The target is the polyhydroxyalkanoic acid inclusion protein (PhaP_Bmeg) of Marinococcus.

Target sequence: MSEHLRRAEATFLEQYSDWLQMVQESMVQVTGFYREGFEENGDRLLDSTTRESSLFSSQTVTMSYLFGQEEEWKQDLEAFEQATEEVRSLIEAETMSSAEKMRYVASMYMPVLERWKLRVTALARK

Starting minibinder, the initial parent: MLEEYAREIRRLIEEVKSRPYNEKSAKVAAILEMLLFYYENGGVPDEELEENMREGIEELKRLLA

Predicted starting complex, target first:
């Protein structure tokens, strides 16, 4: 059983790390769209990239088992999920300019995303 | 057989979620959930997937009995 868990866990963590890398790359493109004033394109890419996945939802038993049992990991996951929810509020935000959205993604979301990605990637390498 | 195992895994996962946390059953349920994701998205040979699903289902049922 633990050999099977270790193999399945390693595969899952690699897939999750790869997914987080894709999100990071997409956020660079989102900031590019916002920087150039292409707000609708930025909103669309932000929305499609940050939509909750059933595979990586914190509600899954897998995510709970891997990250929900140690307080430090749980706090980091919660911070990432909260930041993701907050950045999604930019989609169709009427009170923010394209430049303000760009700054929010770059300054408020991407650092949290990058920290979480690095932690998950380091865990996947073990 | 894989579709039948997938259906049973979904049922068992909901049962685990309905119970107080238990490390042994949570571990097996997490494995089964990972296997279900591989079934839906590919990346693991069907025969290997079926064997692991069967073994995990039997173990989880034992733990929940």
């Amino acid at each position: 059983m633990s050999e099977h868990l270790r193999r399945a866990e390693a595969t899952f963590l690699e897939q999750y790390s790869d997914w987080l890398q894709m999100v990071q790359e997409s956020m660079v493109q989102v900031t590019g769209f916002y920087r150039e004033g292409f707000e609708e394109n930025g909103d669309r890419l932000l929305d499609s990239t940050t939509r909750e996945s059933s595979l990586f939802s914190s509600q899954t038993v897998t995510m709970s088992y891997l990250f929900g049992q140690e307080e430090e990991w749980k706090q980091d996951l919660e911070a990432f999920e909260q930041a993701t929810e907050e950045v999604r509020s930019l989609i169709e935000a009427e009170t923010m300019s394209s430049a303000e959205k760009m700054r929010y993604v770059a300054s408020m979301y991407m650092p949290v995303l990058e920290r979480w990605k690095l932690r998950v990637t380091a865990l996947a390498r073990k | 057989m894989l579709e039948e195992y997938a259906r049973e895994i979904r049922r068992l996962i909901e049962e685990v979620k309905s119970r107080p946390y238990n490390e042994k059953s949570a571990k097996v349920a997490a494995i089964l959930e990972m296997l279900l994701f591989y079934y839906e998205n590919g990346g693991v040979p069907d025969e290997e997937l079926e064997e692991n699903m069967r073994e995990g289902i039997e173990e989880l049922k034992r733990l929940l009995a």

All structures and binding outcomes here are computed predictions, not measurements.

Mutant 1 is A26S/E59L. In the parent, A26 grazes target Y65 and E59 rests on target M1. Were the binder to take on both edits, predicted binding would be about the same, so the parent stays. S26 has no lasting contact and L59 only brushes M1, suggesting that neither original contact matters much.

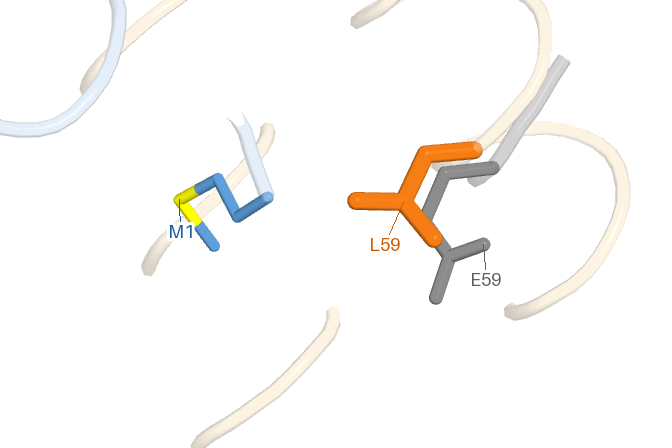
E59L beside target M1, with the old side chain gray, the new one orange and the target residue blue. In every panel, a dashed line is a polar contact in that particular model; the description keeps to bonds found in a majority of the models.

Mutant 2 is K27W/E33S. K27 lies against target L5 and Y65. E33 touches target T60 and V61 and hydrogen-bonds to the V61 and T62 backbone and the T62 side chain. For predicted binding, the pair is highly detrimental and is dropped. No reliable pose emerges. Serine is probably too short to replace glutamate's hydrogen bonds, though the bulky tryptophan may contribute.

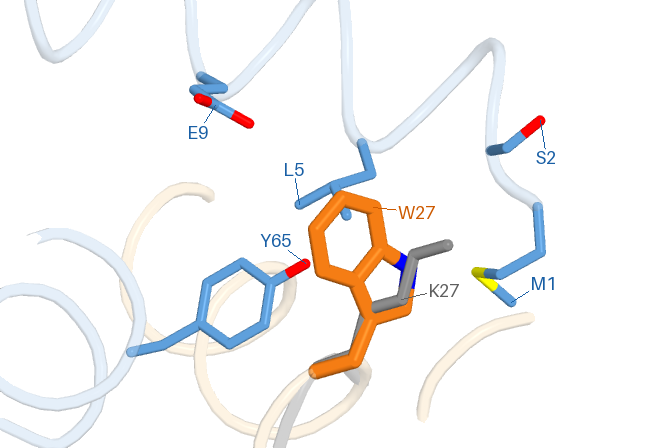
K27W overlaid on the parent's pose, near target L5, E9 and Y65.

Mutant 3, E33L/E59Y, replaces the glutamates that meet target T60 to T62 and M1, respectively. Bearing these edits, the binder is predicted to bind less strongly, and the parent stands. The mutant cannot be placed with confidence. Leucine's side chain cannot hydrogen-bond and position 59 has already tolerated a change, so suspicion falls on E33L.

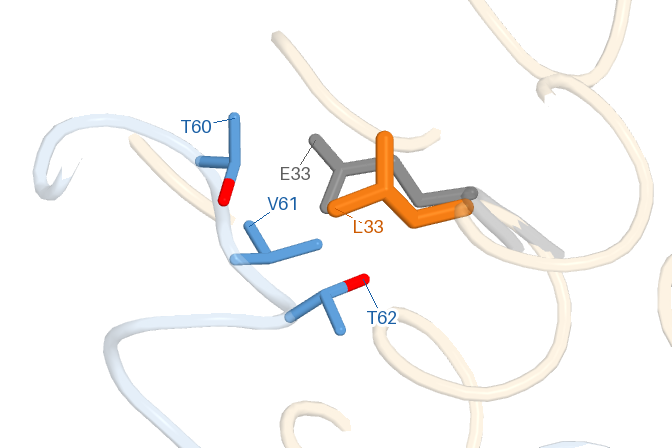
E33L overlaid on the parent's pose, with target T60, V61 and T62.

Mutant 4 is I31Y/N41Y, both in the binder's second helix. I31 touches target M1 and L5, while N41 has no stable partner. Were the binder to adopt these edits, the expected result would be improved binding, and this becomes the parent. Y31 spreads over target M1, H4, L5 and A8. Y41 takes over target L55 from binder F37, and binder I13 gains target V61. The rings plausibly cover more nonpolar surface, but their contributions cannot be separated.

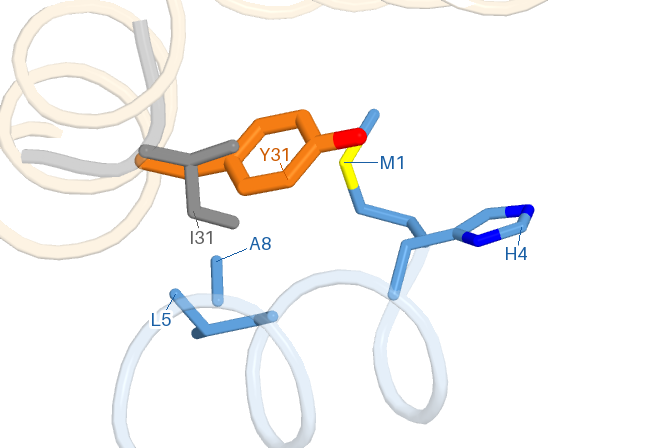
I31Y with target M1, H4, L5 and A8.

Mutant 5, Y31R/Y41H, replaces those tyrosines, which lie on the target's M1 to A8 stretch and L55. For binding to the target, the change is modelled as detrimental, so both tyrosines stay. R31 keeps only M1 and L5, H41 finds no steady partner, and binder F37 returns to L55. More polar side chains seem to cover these patches less well.

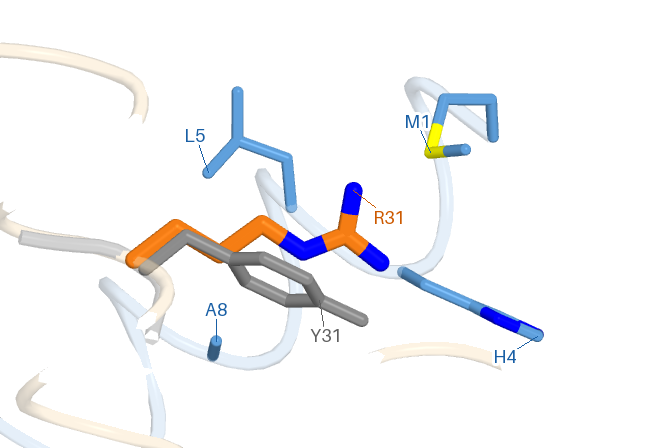
Y31R with target M1, H4, L5 and A8.

Mutant 6 is K17T/K27S. K17, in the first helix, touches target V61 and hydrogen-bonds to the backbone of target Q59; K27 meets target L5 and Y65. Carrying both edits, the binder has roughly unchanged predicted strength, and the parent is kept. T17 only skims V61, and S27 retains Y65 alone. The lost lysine contacts appear dispensable.

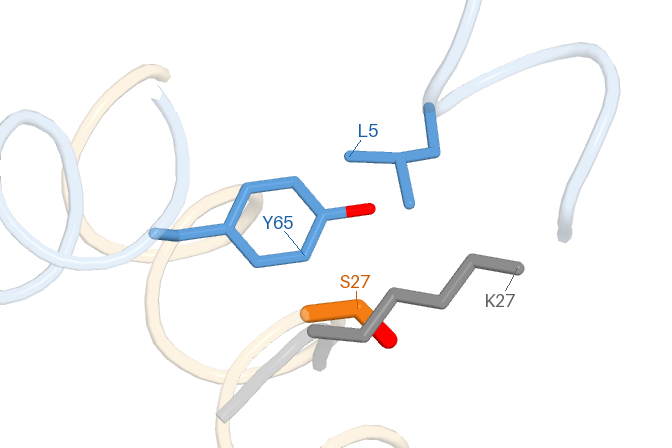
K27S beside target L5 and Y65.

Mutant 7 is E33D/M34L. E33 hydrogen-bonds to target V61 and T62, and M34 nestles among target A8, E9, F12 and T62. Were these edits made, the result would be a large predicted loss of binding, so they are discarded. No dependable pose results. Both preserve chemical character, which suggests that geometry matters: aspartate is shorter than glutamate, and leucine branches where methionine is slender.

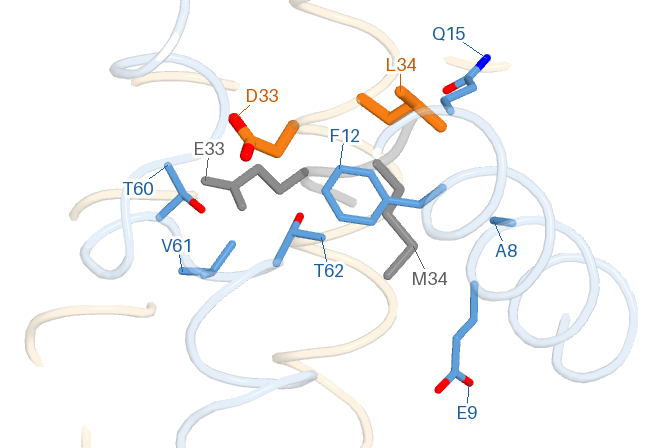
M34L and E33D among target A8, E9, F12, V61 and T62.

Mutant 8 is Y21L/A29I. Y21, in a binder loop, leans on target Q69, and A29, in the second helix, on target V61. For computed binding, this combination is strongly detrimental and is not kept. Its placement is uncertain. Isoleucine may crowd V61, or the loop may need its aromatic ring.

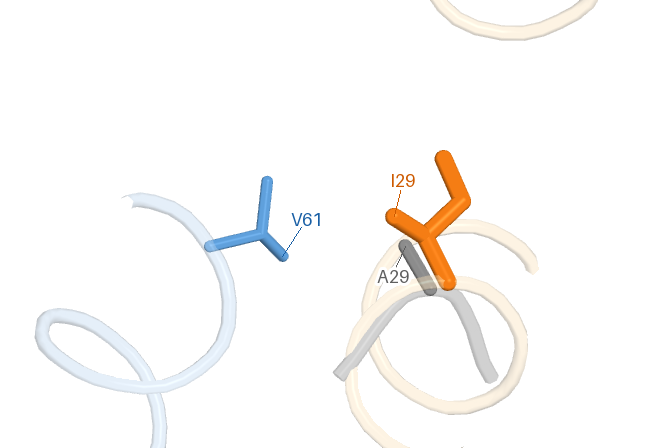
A29I beside target V61.

Mutant 9, Y31V/Y41R, exchanges the rings that cover the target's M1 to A8 stretch and L55. With these edits, the binder is expected to bind less strongly, and the parent remains. V31 reaches only L5 and A8, and R41 trades L55 for a salt bridge with target E52. Binder I13 loses target V61, and binder K17 its bond to target Q59. The charge pair apparently does not repay the lost packing.

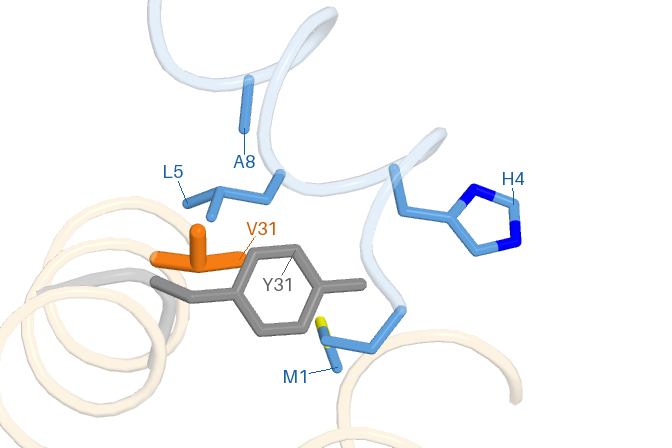
Y31V with target M1, H4, L5 and A8.

Mutant 10 is Y21R/M34R. Y21 touches target Q69, and M34 sits among target A8, E9, F12 and T62. Were the binder to take both arginines, predicted binding would fall sharply, so neither is kept. There is no trustworthy pose. Burying a charge at position 34 is probably costly even with E9 nearby, though the loop edit may also hurt.

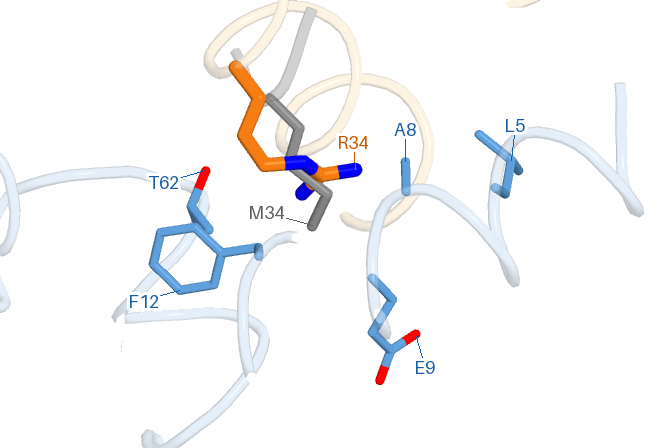
M34R among target L5, A8, E9, F12 and T62.

Mutant 11 is A26L/Y31I. A26 has no stable contact in this parent, while Y31 spans target M1, H4, L5 and A8. For predicted binding, the pair is severely detrimental and is set aside. The binder finds no well-defined position. Losing the ring may contribute, but the starting design also has I31, so the size of the drop is unexplained.

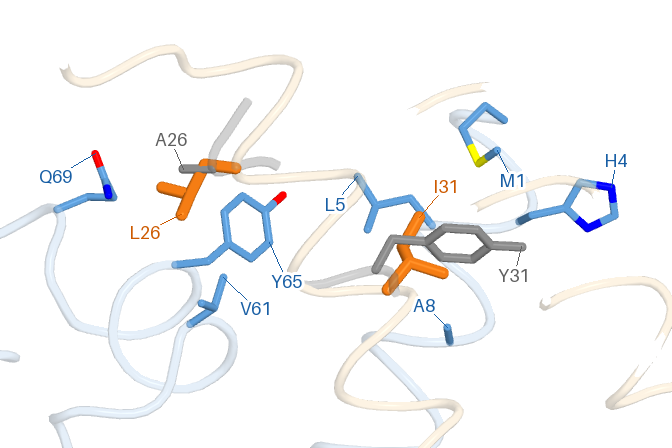
Y31I and A26L with target M1, H4, L5, A8, V61 and Y65.

Mutant 12 is K17N/Y21W. K17 meets target Q59 and V61, and Y21 meets target Q69. Bearing these edits, the binder has weaker modelled binding, and the parent stays. N17 loses the Q59 hydrogen bond and scarcely reaches V61. W21 touches target Y65 as well as Q69, and binder A30 gains packing against target T62. With K17 seemingly dispensable in mutant 6, the contacts offer no clear explanation.

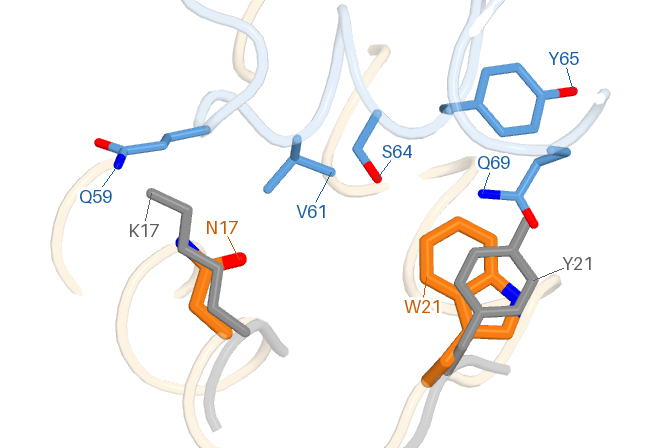
Y21W and K17N near target Q59, V61, Y65 and Q69.

Mutant 13 is Y21Q/E48L. Y21 rests on target Q69. E48, in the third helix, pairs with target R7 in the starting design but has no steady partner in this parent. Were both edits adopted, a large loss of binding would be expected, so they are dropped. The pose is unresolved. Every mutant replacing Y21 has fared worse, hinting at a role in shaping the loop, but each has a second edit.

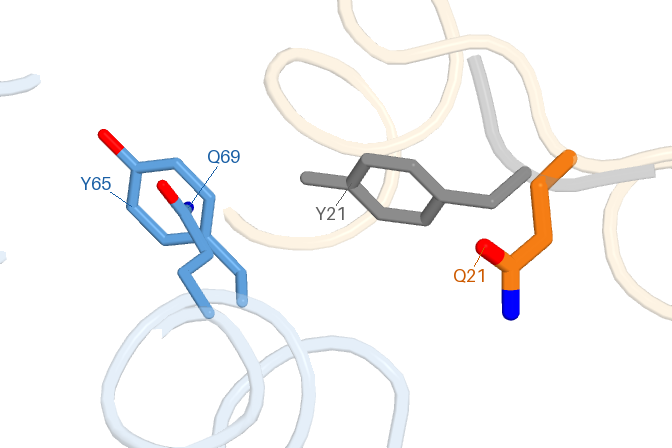
Y21Q beside target Y65 and Q69.

Mutant 14 is A26R/Y38E. Neither old residue holds a steady contact in this parent, although Y38 does in the starting design. For binding to the target, the pair is predicted to be highly beneficial, and it becomes the parent. R26 grazes target V61, and E38 lies against target T11. Binder A30 gains V61, and binder M34 gains target Y65 and L66. Binder K17, Y21 and E33 lose their contacts with target Q59, Q69 and T60, respectively. The edited residues touch little, so the gain may reflect a reseating of the helix, with neither edit isolated as its cause.

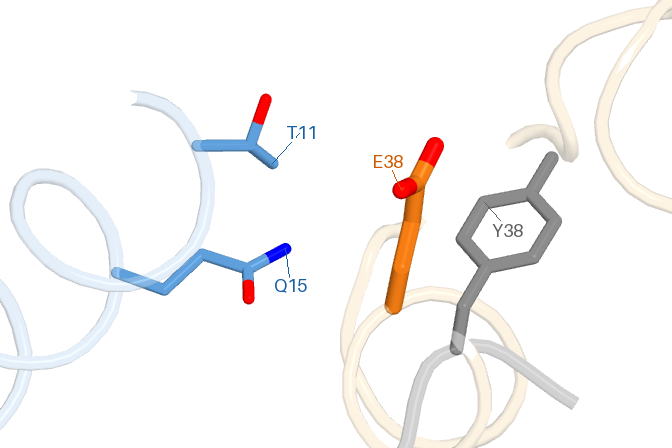
Y38E beside target T11 and Q15.

Mutant 15 is E38F/G42L. E38 touches target T11, and G42 just reaches target Q15. Bearing both edits, the binder is predicted to bind more strongly, and they are carried forward. F38 covers target A8, T11 and F12, and L42 settles against Q15, while binder M34 loses target L66. Added nonpolar packing along the target helix is a likely reason, and replacing glycine may also steady the binder's helix.

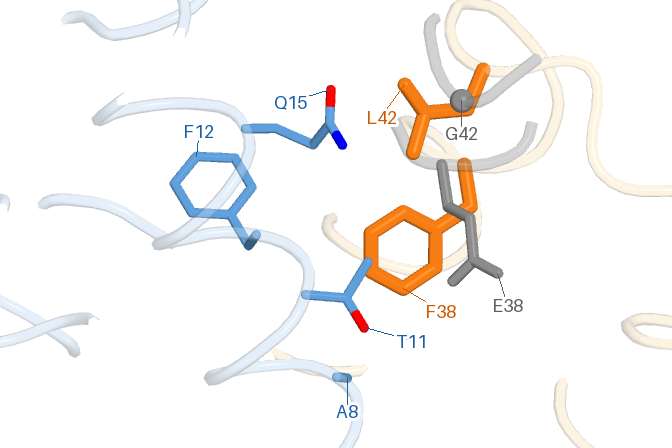
E38F and G42L with target A8, T11, F12 and Q15.

Mutant 16 is A30W/F38N. A30 sits against target V61 and Y65, its backbone hydrogen-bonded to target T62; F38 covers target A8, T11 and F12. Were the binder to take on these edits, computed binding would be far weaker, so the parent stands. No convincing pose is found. Tryptophan probably overfills alanine's space, and asparagine may forfeit the ring's packing.

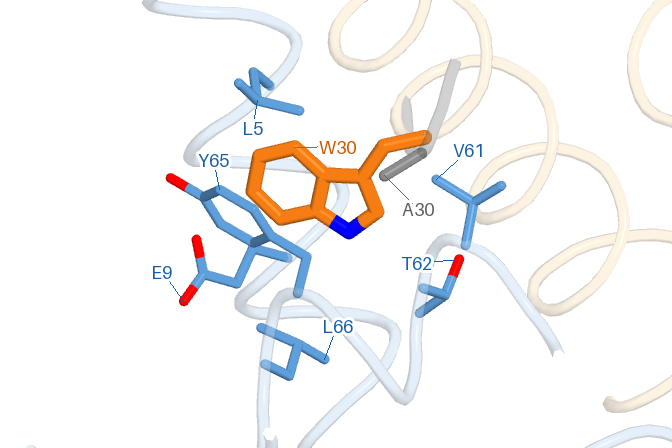
A30W near target V61, T62, Y65 and L66.

The best design is mutant 15, which carries A26R/I31Y/Y38F/N41Y/G42L. It is predicted to bind far better than the start, with a confidently modelled interface.

Final sequence: MLEEYAREIRRLIEEVKSRPYNEKSRKVAAYLEMLLFFYEYLGVPDEELEENMREGIEELKRLLA

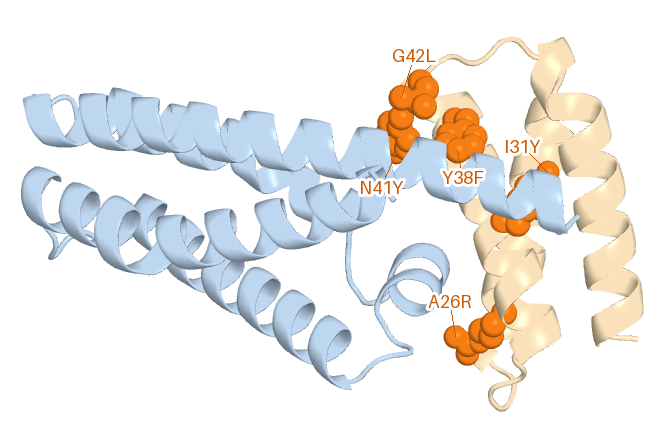
The final complex, with the target pale blue, the binder pale orange and side chains that differ from the start as orange spheres.

The predictions favor a binder whose second helix bridges the target's N-terminal helix and its V61 to Y65 segment. At the center, they favor a small A30, a glutamate at 33 to hydrogen-bond with target V61 and T62, and a flexible M34 among target A8, E9, F12, T62 and Y65. Around these they favor broad, mostly aromatic packing: Y31 on target M1, H4, L5 and A8; F37 on target F12, Q15 and F56; F38 on target A8, T11 and F12; Y41 on target L55; and L42 on target Q15. Binder R26 accompanies a large predicted gain without a clear contact role, while the contacts of binder K17, K27 and E59 seem to matter less.

Since all edits come in pairs, these preferences are inferences. The predictions argue against bulk at binder positions 29 and 30, shortening E33 or making it nonpolar, branching or charge at 34, and giving up the tyrosines at 21, 31 and 41.